The starting design is a 63-residue minibinder that lays two helices against its target, an ABC transporter substrate-binding protein from Paenibacillus.

Target: MTKFGEMLGQEDAAKKAIDKFTATFTQAKDQLKGVEGTVAYAQVREKTMWLQGTKYAGHYYEPLGLKPPEQANGDGAELSLEGITKINPDYIFLGYFNYTDKSLPALADEWEKTDVWKSLKAVKANHVYKINGAVAFGYGPISRTYGVNAIVSALKK

Starting design: SREDLKRELARILAEWVAAEERLLDLMKNAKDAKERERLERIFMDVDRFFYEAAKEVIERLRQ

The predicted pose of the binder on its target:
């Protein structure tokens, strides 16, 4: 009885999490109606920046009604400061992999000091958002729920 | 069998959700930033592990 109930309870919890995830995405697409322009998602590490491609982050594009920049179609790419200026997205989500330990360097922090970075459309419009990349760029329902909530919170202030 | 694979996928998903929920709770209650960063790395490793396990079962179901 107890073991059988524990098995059924665990499966119920998984179904509830999946149902919540599905509902979260449906609601988020509706809430994000009217958002125009391109959205870039980038991994931020100590010495590298990586543009997330639609192959790996597509769940944060079409299901939410959001547009990738052309350069994000496919696999993504390592970013340079020159590269991000060519992309010049309307919105930038910076997923930090050391999100909670600000004592560690992150390449985006160095880029933020440059005039090139400050000239970006998203920077001038205050559309650069820092999120927990360790969680947001995961594949599971919990990771994707976090990511969608962060996106909605940022874009629908 | 196909039913066995479906049960296996359900178990993987249940364990995946449970593990990540516990890890988020641990990160929320971490005593300092160093512990939280360590838990974030564990979260990424756990997520990759379950993703690969689920992907393998899904591939077999498509056959």
């Amino acid at each position: 009885m107890t073991k059988f109930g524990e098995m059924l309870g665990q499966e119920d919890a998984a179904k509830k999490a999946i149902d919540k995830f599905t509902a979260t995405f449906t609601q988020a697409k509706d809430q994000l109606k009217g958002v125009e322009g391109t959205v870039a998602y980038a991994q931020v590490r100590e010495k590298t920046m990586w543009l997330q491609g639609t192959k790996y982050a597509g769940h944060y594009y079409e299901p939410l009604g959001l547009k990738p920049p052309e350069q994000a179609n496919g696999d993504g790419a390592e970013l340079s400061l020159e590269g991000i200026t060519k992309i010049n997205p309307d919105y930038i989500f910076l997923g930090y992999f050391n999100y909670t330990d600000k004592s560690l360097p992150a390449l985006a922090d160095e880029w933020e000091k440059t005039d090139v970075w400050k000239s970006l459309k998203a920077v001038k419009a205050n559309h650069v958002y820092k999120i927990n990349g360790a969680v947001a760029f995961g594949y599971g329902p919990i990771s994707r729920t976090y990511g969608v909530n962060a996106i909605v919170s940022a874009l629908k202030k | 069998s196909r039913e066995d694979l479906k049960r296996e996928l359900a178990r993987i998903l249940a364990e995946w959700v449970a593990a990540e929920e516990r890890l988020l709770d641990l990160m929320k209650n971490a005593k300092d930033a160093k512990e939280r960063e360590r838990l974030e790395r564990i979260f990424m490793d756990v997520d990759r592990f379950f993703y690969e396990a689920a992907k393998e079962v899904i591939e077999r179901l498509r056959q």

Binder helix 1 rests on a largely nonpolar surface around target P141 and I142. Helix 2 runs from the target's T100–D101 loop to its G138–G140 loop. All structures and outcomes here are computed predictions, not laboratory measurements. Each variant mutates the best design so far and replaces it only if predicted binding is stronger.

## Variant 1

Problem: On helix 2, E40 hydrogen-bonds to target N132, F43 lies against target V135, and Y51 against target Y139. What do E40T, F43Y and Y51H do?

Solution: Predicted binding is stronger, and all three carry forward. Y43 keeps its contact and adds a hydrogen bond to target S143, H51 stays on target Y139, and T40 gives up the old bond. Binder R36 also bonds to the backbone of target T100. The new bonds may explain the gain, though no mutation is isolated.

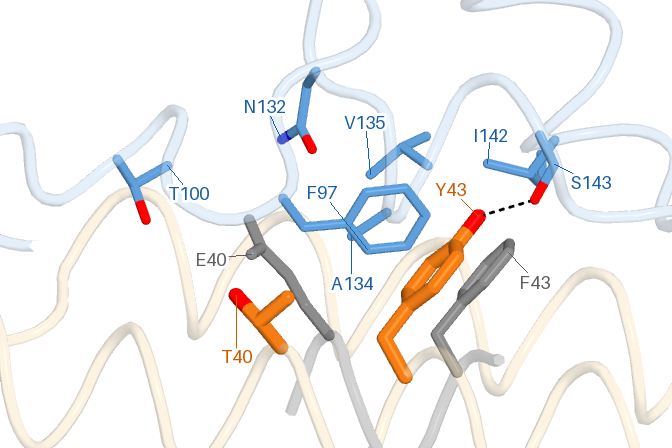
F43Y and E40T near target N132, V135 and S143, with old side chains gray, new ones orange and target residues blue. Dashes in these pictures mark polar contacts in a single prediction; only those that persist from model to model count as bonds in the text.

## Variant 2

Problem: On helix 1, binder A14 meets target Q10 and E20 meets target I142, while helix 2's T40 grazes target T100 and A134. How do A14E, E20Y and T40D fare?

Solution: Predicted binding is far weaker. No reliable pose emerges, so blaming the added charges or tyrosine's bulk is conjecture.

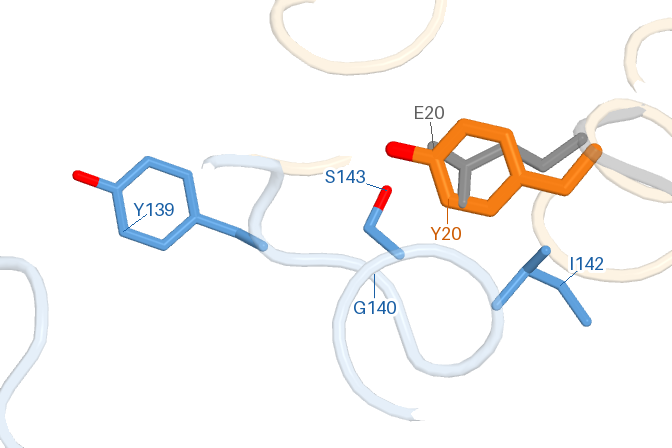
E20Y, overlaid on the earlier pose, near target Y139, I142 and S143.

## Variant 3

Problem: Binder L13 brushes target A14 and I18, E37 brushes target L104, and D47 hydrogen-bonds to the backbone of target Y139 and G140. What follows from L13M, E37F and D47S?

Solution: The result is much weaker predicted binding, with no dependable placement. Serine may be too short to replace a carboxylate that grips backbone amides, although the other mutations could contribute.

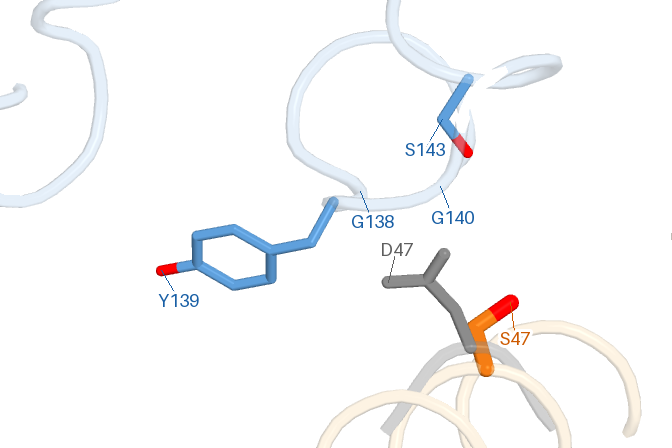
D47S, overlaid on the earlier pose, beside target G138, Y139 and G140.

## Variant 4

Problem: Binder R11 contacts target Q10 and E20 contacts target I142, while L13 and E37 only skim the surface. What about R11E, L13F, E20D and E37D?

Solution: Predicted binding weakens sharply. The pose is uncertain, so contacts cannot identify the cause.

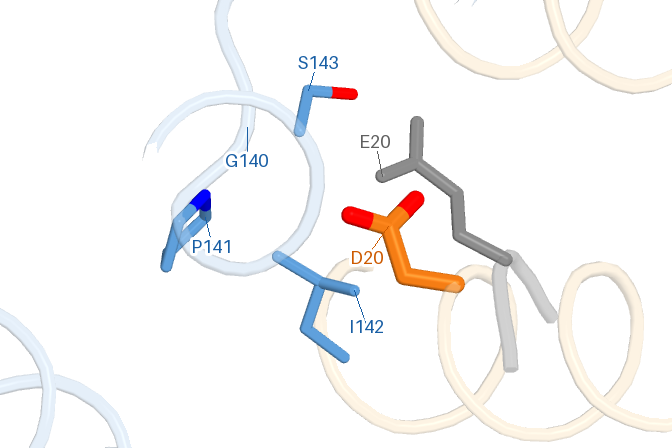
E20D near target P141, I142 and S143.

## Variant 5

Problem: Binder E20 lies against target I142. What does E20T do alone?

Solution: It strengthens predicted binding and joins the best design so far. T20 still meets target I142, while Y43 gains a bond to the backbone of target S143 and D47 settles against target Y139. A compact, uncharged side chain probably suits the nonpolar isoleucine better than glutamate does.

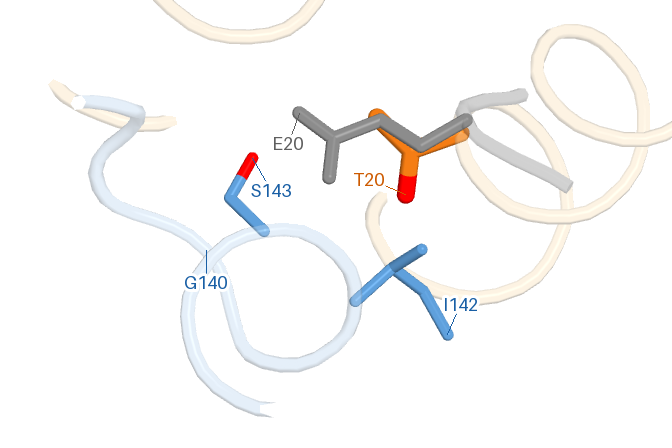
E20T beside target G140, I142 and S143.

## Variant 6

Problem: Binder R11 now grazes target M7 and Q10, R36 rests on target T100, and H51 on target Y139. How do R11F, R36I and H51T change things?

Solution: Predicted binding is far weaker. The new residues still meet target Q10, T100 and Y139, respectively, though D47 stops nestling against that tyrosine. These contacts do not explain so large a drop.

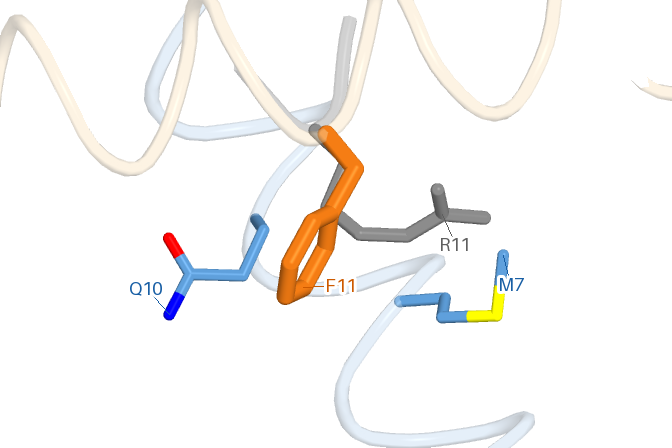
R11F beside target M7 and Q10.

## Variant 7

Problem: Binder T20 touches target I142, A33 touches target D101, and Y43 bonds twice to target S143. What is the effect of T20L, A33P and Y43F?

Solution: This variant has weaker predicted binding. All three positions keep their packing partners, but phenylalanine lacks the hydroxyl that bonded to target S143. That loss is a plausible cause, though leucine's size or proline in a helix may also matter.

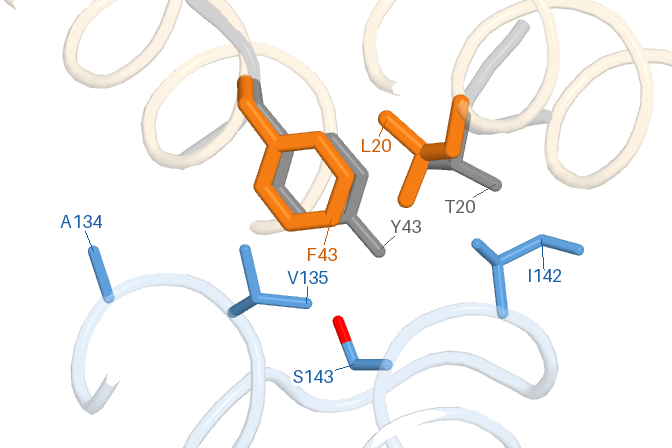
Y43F and T20L near target V135, I142 and S143.

## Variant 8

Problem: Binder A14 meets target Q10, T20 meets target I142, T40 skims target T100 and A134, and E59 has no lasting contact. What comes of A14V, T20M, T40E and E59R?

Solution: Predicted binding is about the same, so none is kept. V14 additionally reaches target A13 and A14, and E40 bonds to target T100 and N132, but Y43 loses its backbone bond to target S143. Gains and losses may cancel.

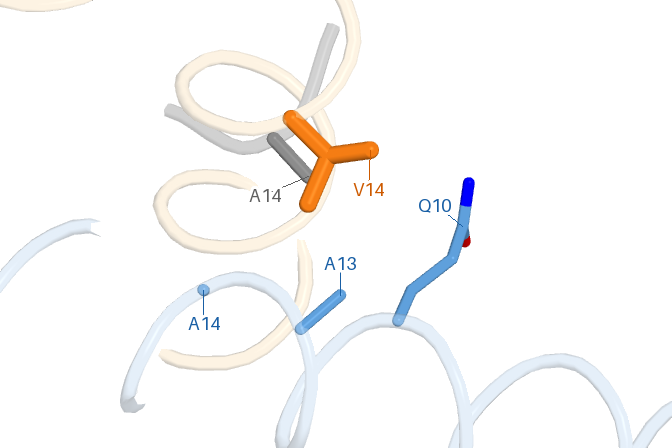
Binder A14V against target Q10, A13 and A14.

## Variant 9

Problem: Binder A14 touches target Q10, R36 touches target T100, E37 sits near the like-charged target D101, and K55 has no regular partner. What do A14V, R36N, E37A and K55Q do?

Solution: Stronger predicted binding makes this the best design so far. V14 spans target Q10, A13 and A14, N36 hydrogen-bonds to target T100, and A37 and Q55 make no steady contact. Fuller packing, the new bond and reduced repulsion could each help.

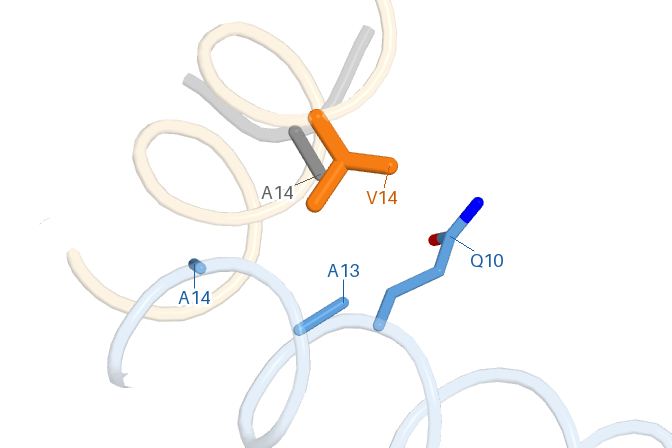
Binder A14V beside target Q10, A13 and A14.

## Variant 10

Problem: Binder V17 sits on target P141 and I142. Does V17I make a difference?

Solution: Predicted binding hardly moves, and valine stays. Isoleucine touches the same pair, suggesting that its extra carbon fits but adds little.

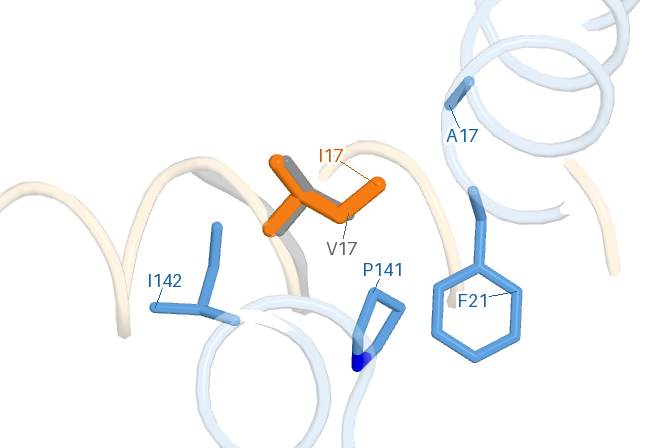
V17I among target A17, F21, P141 and I142.

## Variant 11

Problem: Binder V14 covers target Q10, A13 and A14, and V17 covers target P141 and I142. A33 meets target D101, and M44 meets target F97 and A134. How do V14T, V17I, A33L and M44R fare?

Solution: Together they leave predicted binding about level. T14 makes lighter contact, L33 adds target T100, and I17 and R44 keep the same partners. Arginine's hydrocarbon stem may stand in for methionine.

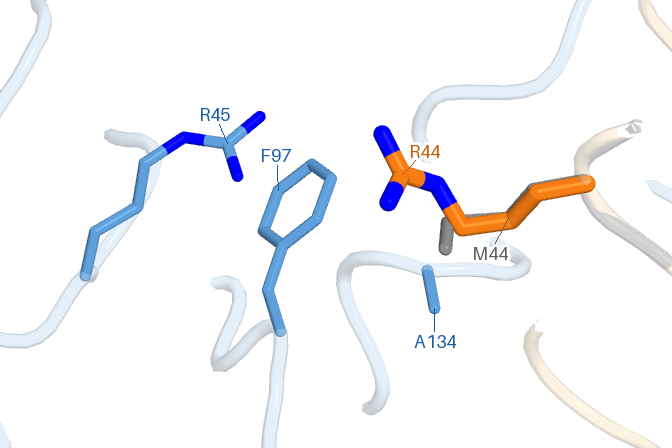
M44R near target R45, F97 and A134.

## Variant 12

Problem: Binder A33 rests against target D101. What happens with A33T?

Solution: Predicted binding is essentially unchanged. Threonine touches the same loop residue without adding a hydrogen bond.

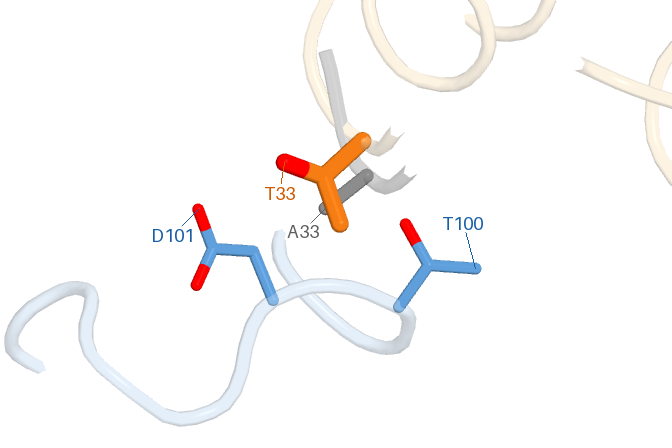
A33T beside target T100 and D101.

## Variant 13

Problem: Binder V17 contacts target P141 and I142, M27 brushes target N132 and V135, and V57 has no stable contact. What about V17I, M27I and V57T?

Solution: There is little change in predicted binding. I17 keeps both partners and I27 grazes only target N132, so the lost contact was probably minor.

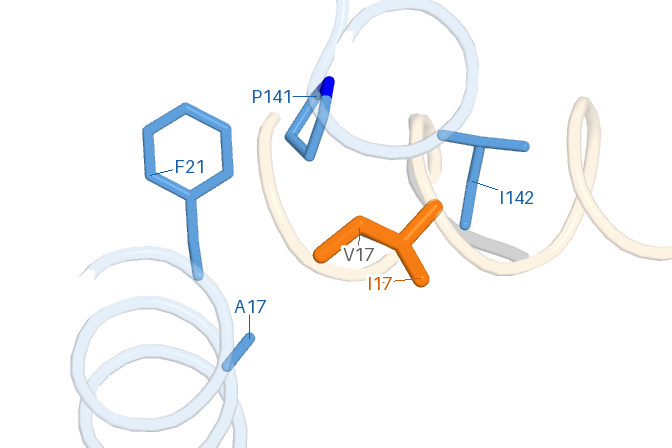
V17I near target A17, F21, P141 and I142.

## Variant 14

Problem: Binder A33 meets target D101, while D25 and F50 lack consistent target contacts. What do D25S, A33T and F50S do?

Solution: Predicted binding stays roughly where it was. T33 keeps the contact and neither serine engages the target, which likely explains the tolerance.

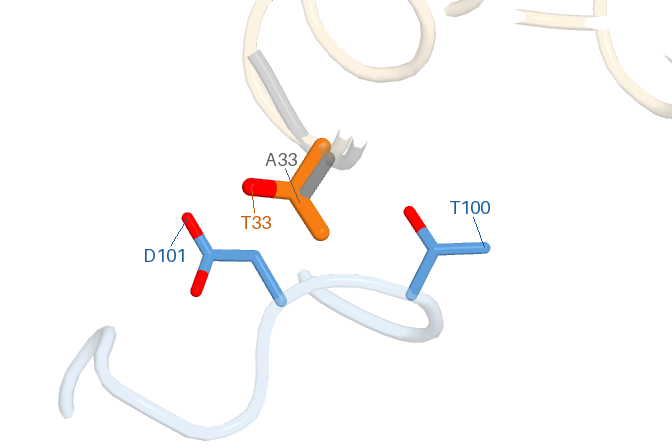
A33T near target T100 and D101.

## Variant 15

Problem: Binder R7, early in helix 1, leans on target M7. How does R7M fare?

Solution: The mutation leaves predicted binding much the same. The new methionine touches target E11 as well as target M7, apparently to little benefit.

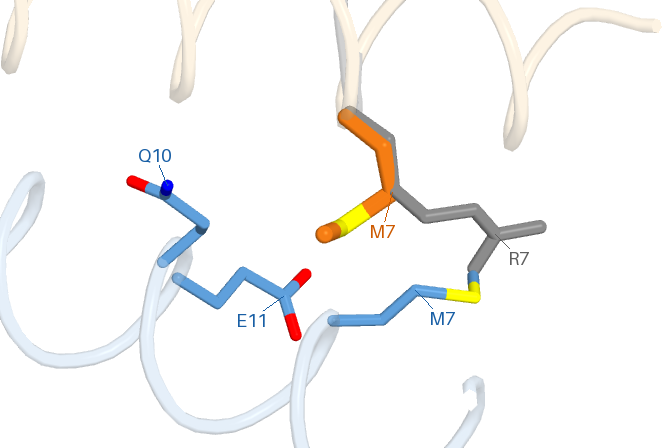
Binder R7M beside target M7, Q10 and E11.

## Variant 16

Problem: Binder L13 now lies against target A14, I18 and P141, V17 against target P141 and I142, and T20 against target I142. What follows from L13N, V17D and T20V?

Solution: Predicted binding becomes much weaker, and the binder has no trustworthy pose. Burying an amide and a carboxylate against this nonpolar patch is probably costly, since both would shed water with few polar partners available.

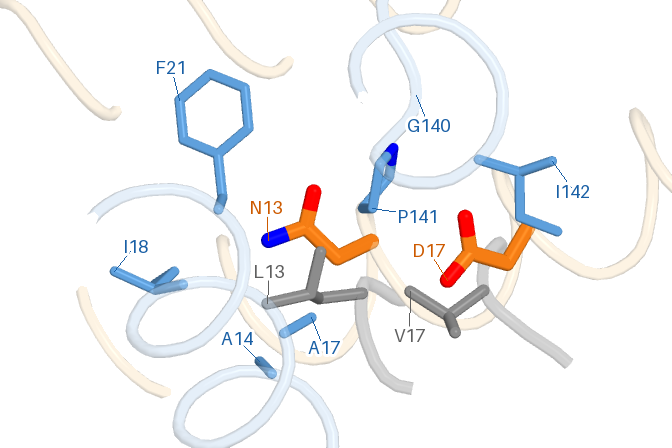
L13N and V17D near target A14, I18, P141 and I142.

## Variant 17

Problem: Binder R62, at the end of helix 2, has no persistent target contact. Does R62Q matter?

Solution: Predicted binding is about the same. Glutamine likewise stays out of the interface.

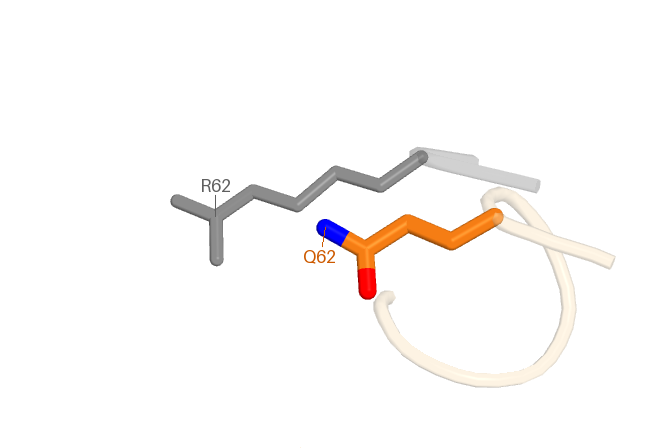
R62Q, with no target residue close enough to draw.

## What this target wants

Variant 9 is the best design overall, with far stronger predicted binding than the start. It carries A14V, E20T, R36N, E37A, E40T, F43Y, Y51H and K55Q.

Final design: SREDLKRELARILVEWVAATERLLDLMKNAKDAKENARLTRIYMDVDRFFHEAAQEVIERLRQ

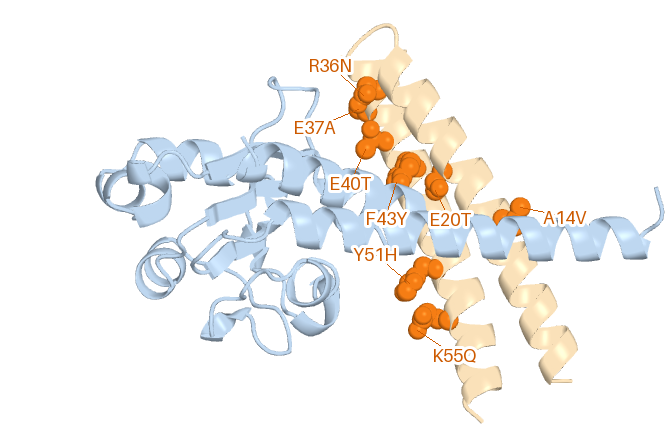
The final complex, with the target pale blue, the binder pale orange and side chains that differ from the start as orange spheres.

On helix 1, the predictions favor a nonpolar face. Binder L13, V14, W16, V17 and L24 cover the target helix around A14 and the patch around target P141 and I142. Valine and isoleucine both suit position 17, and threonine beats glutamate at 20, the only gain traced to a single mutation.

On helix 2, they favor well-placed hydrogen bonds: Y43 to target S143, D47 to the backbone of target Y139 and G140, and N36 to target T100. Alongside these, a long side chain at 44 meets target F97, and a ring at 51 meets target Y139.

The predictions argue against polar replacements at 13 and 17, shortening D47, removing Y43's hydroxyl and perhaps placing an acid near target D101, although each caution rests on combined mutations. The individual changes tried at binder positions 7, 33 and 62 make little predicted difference.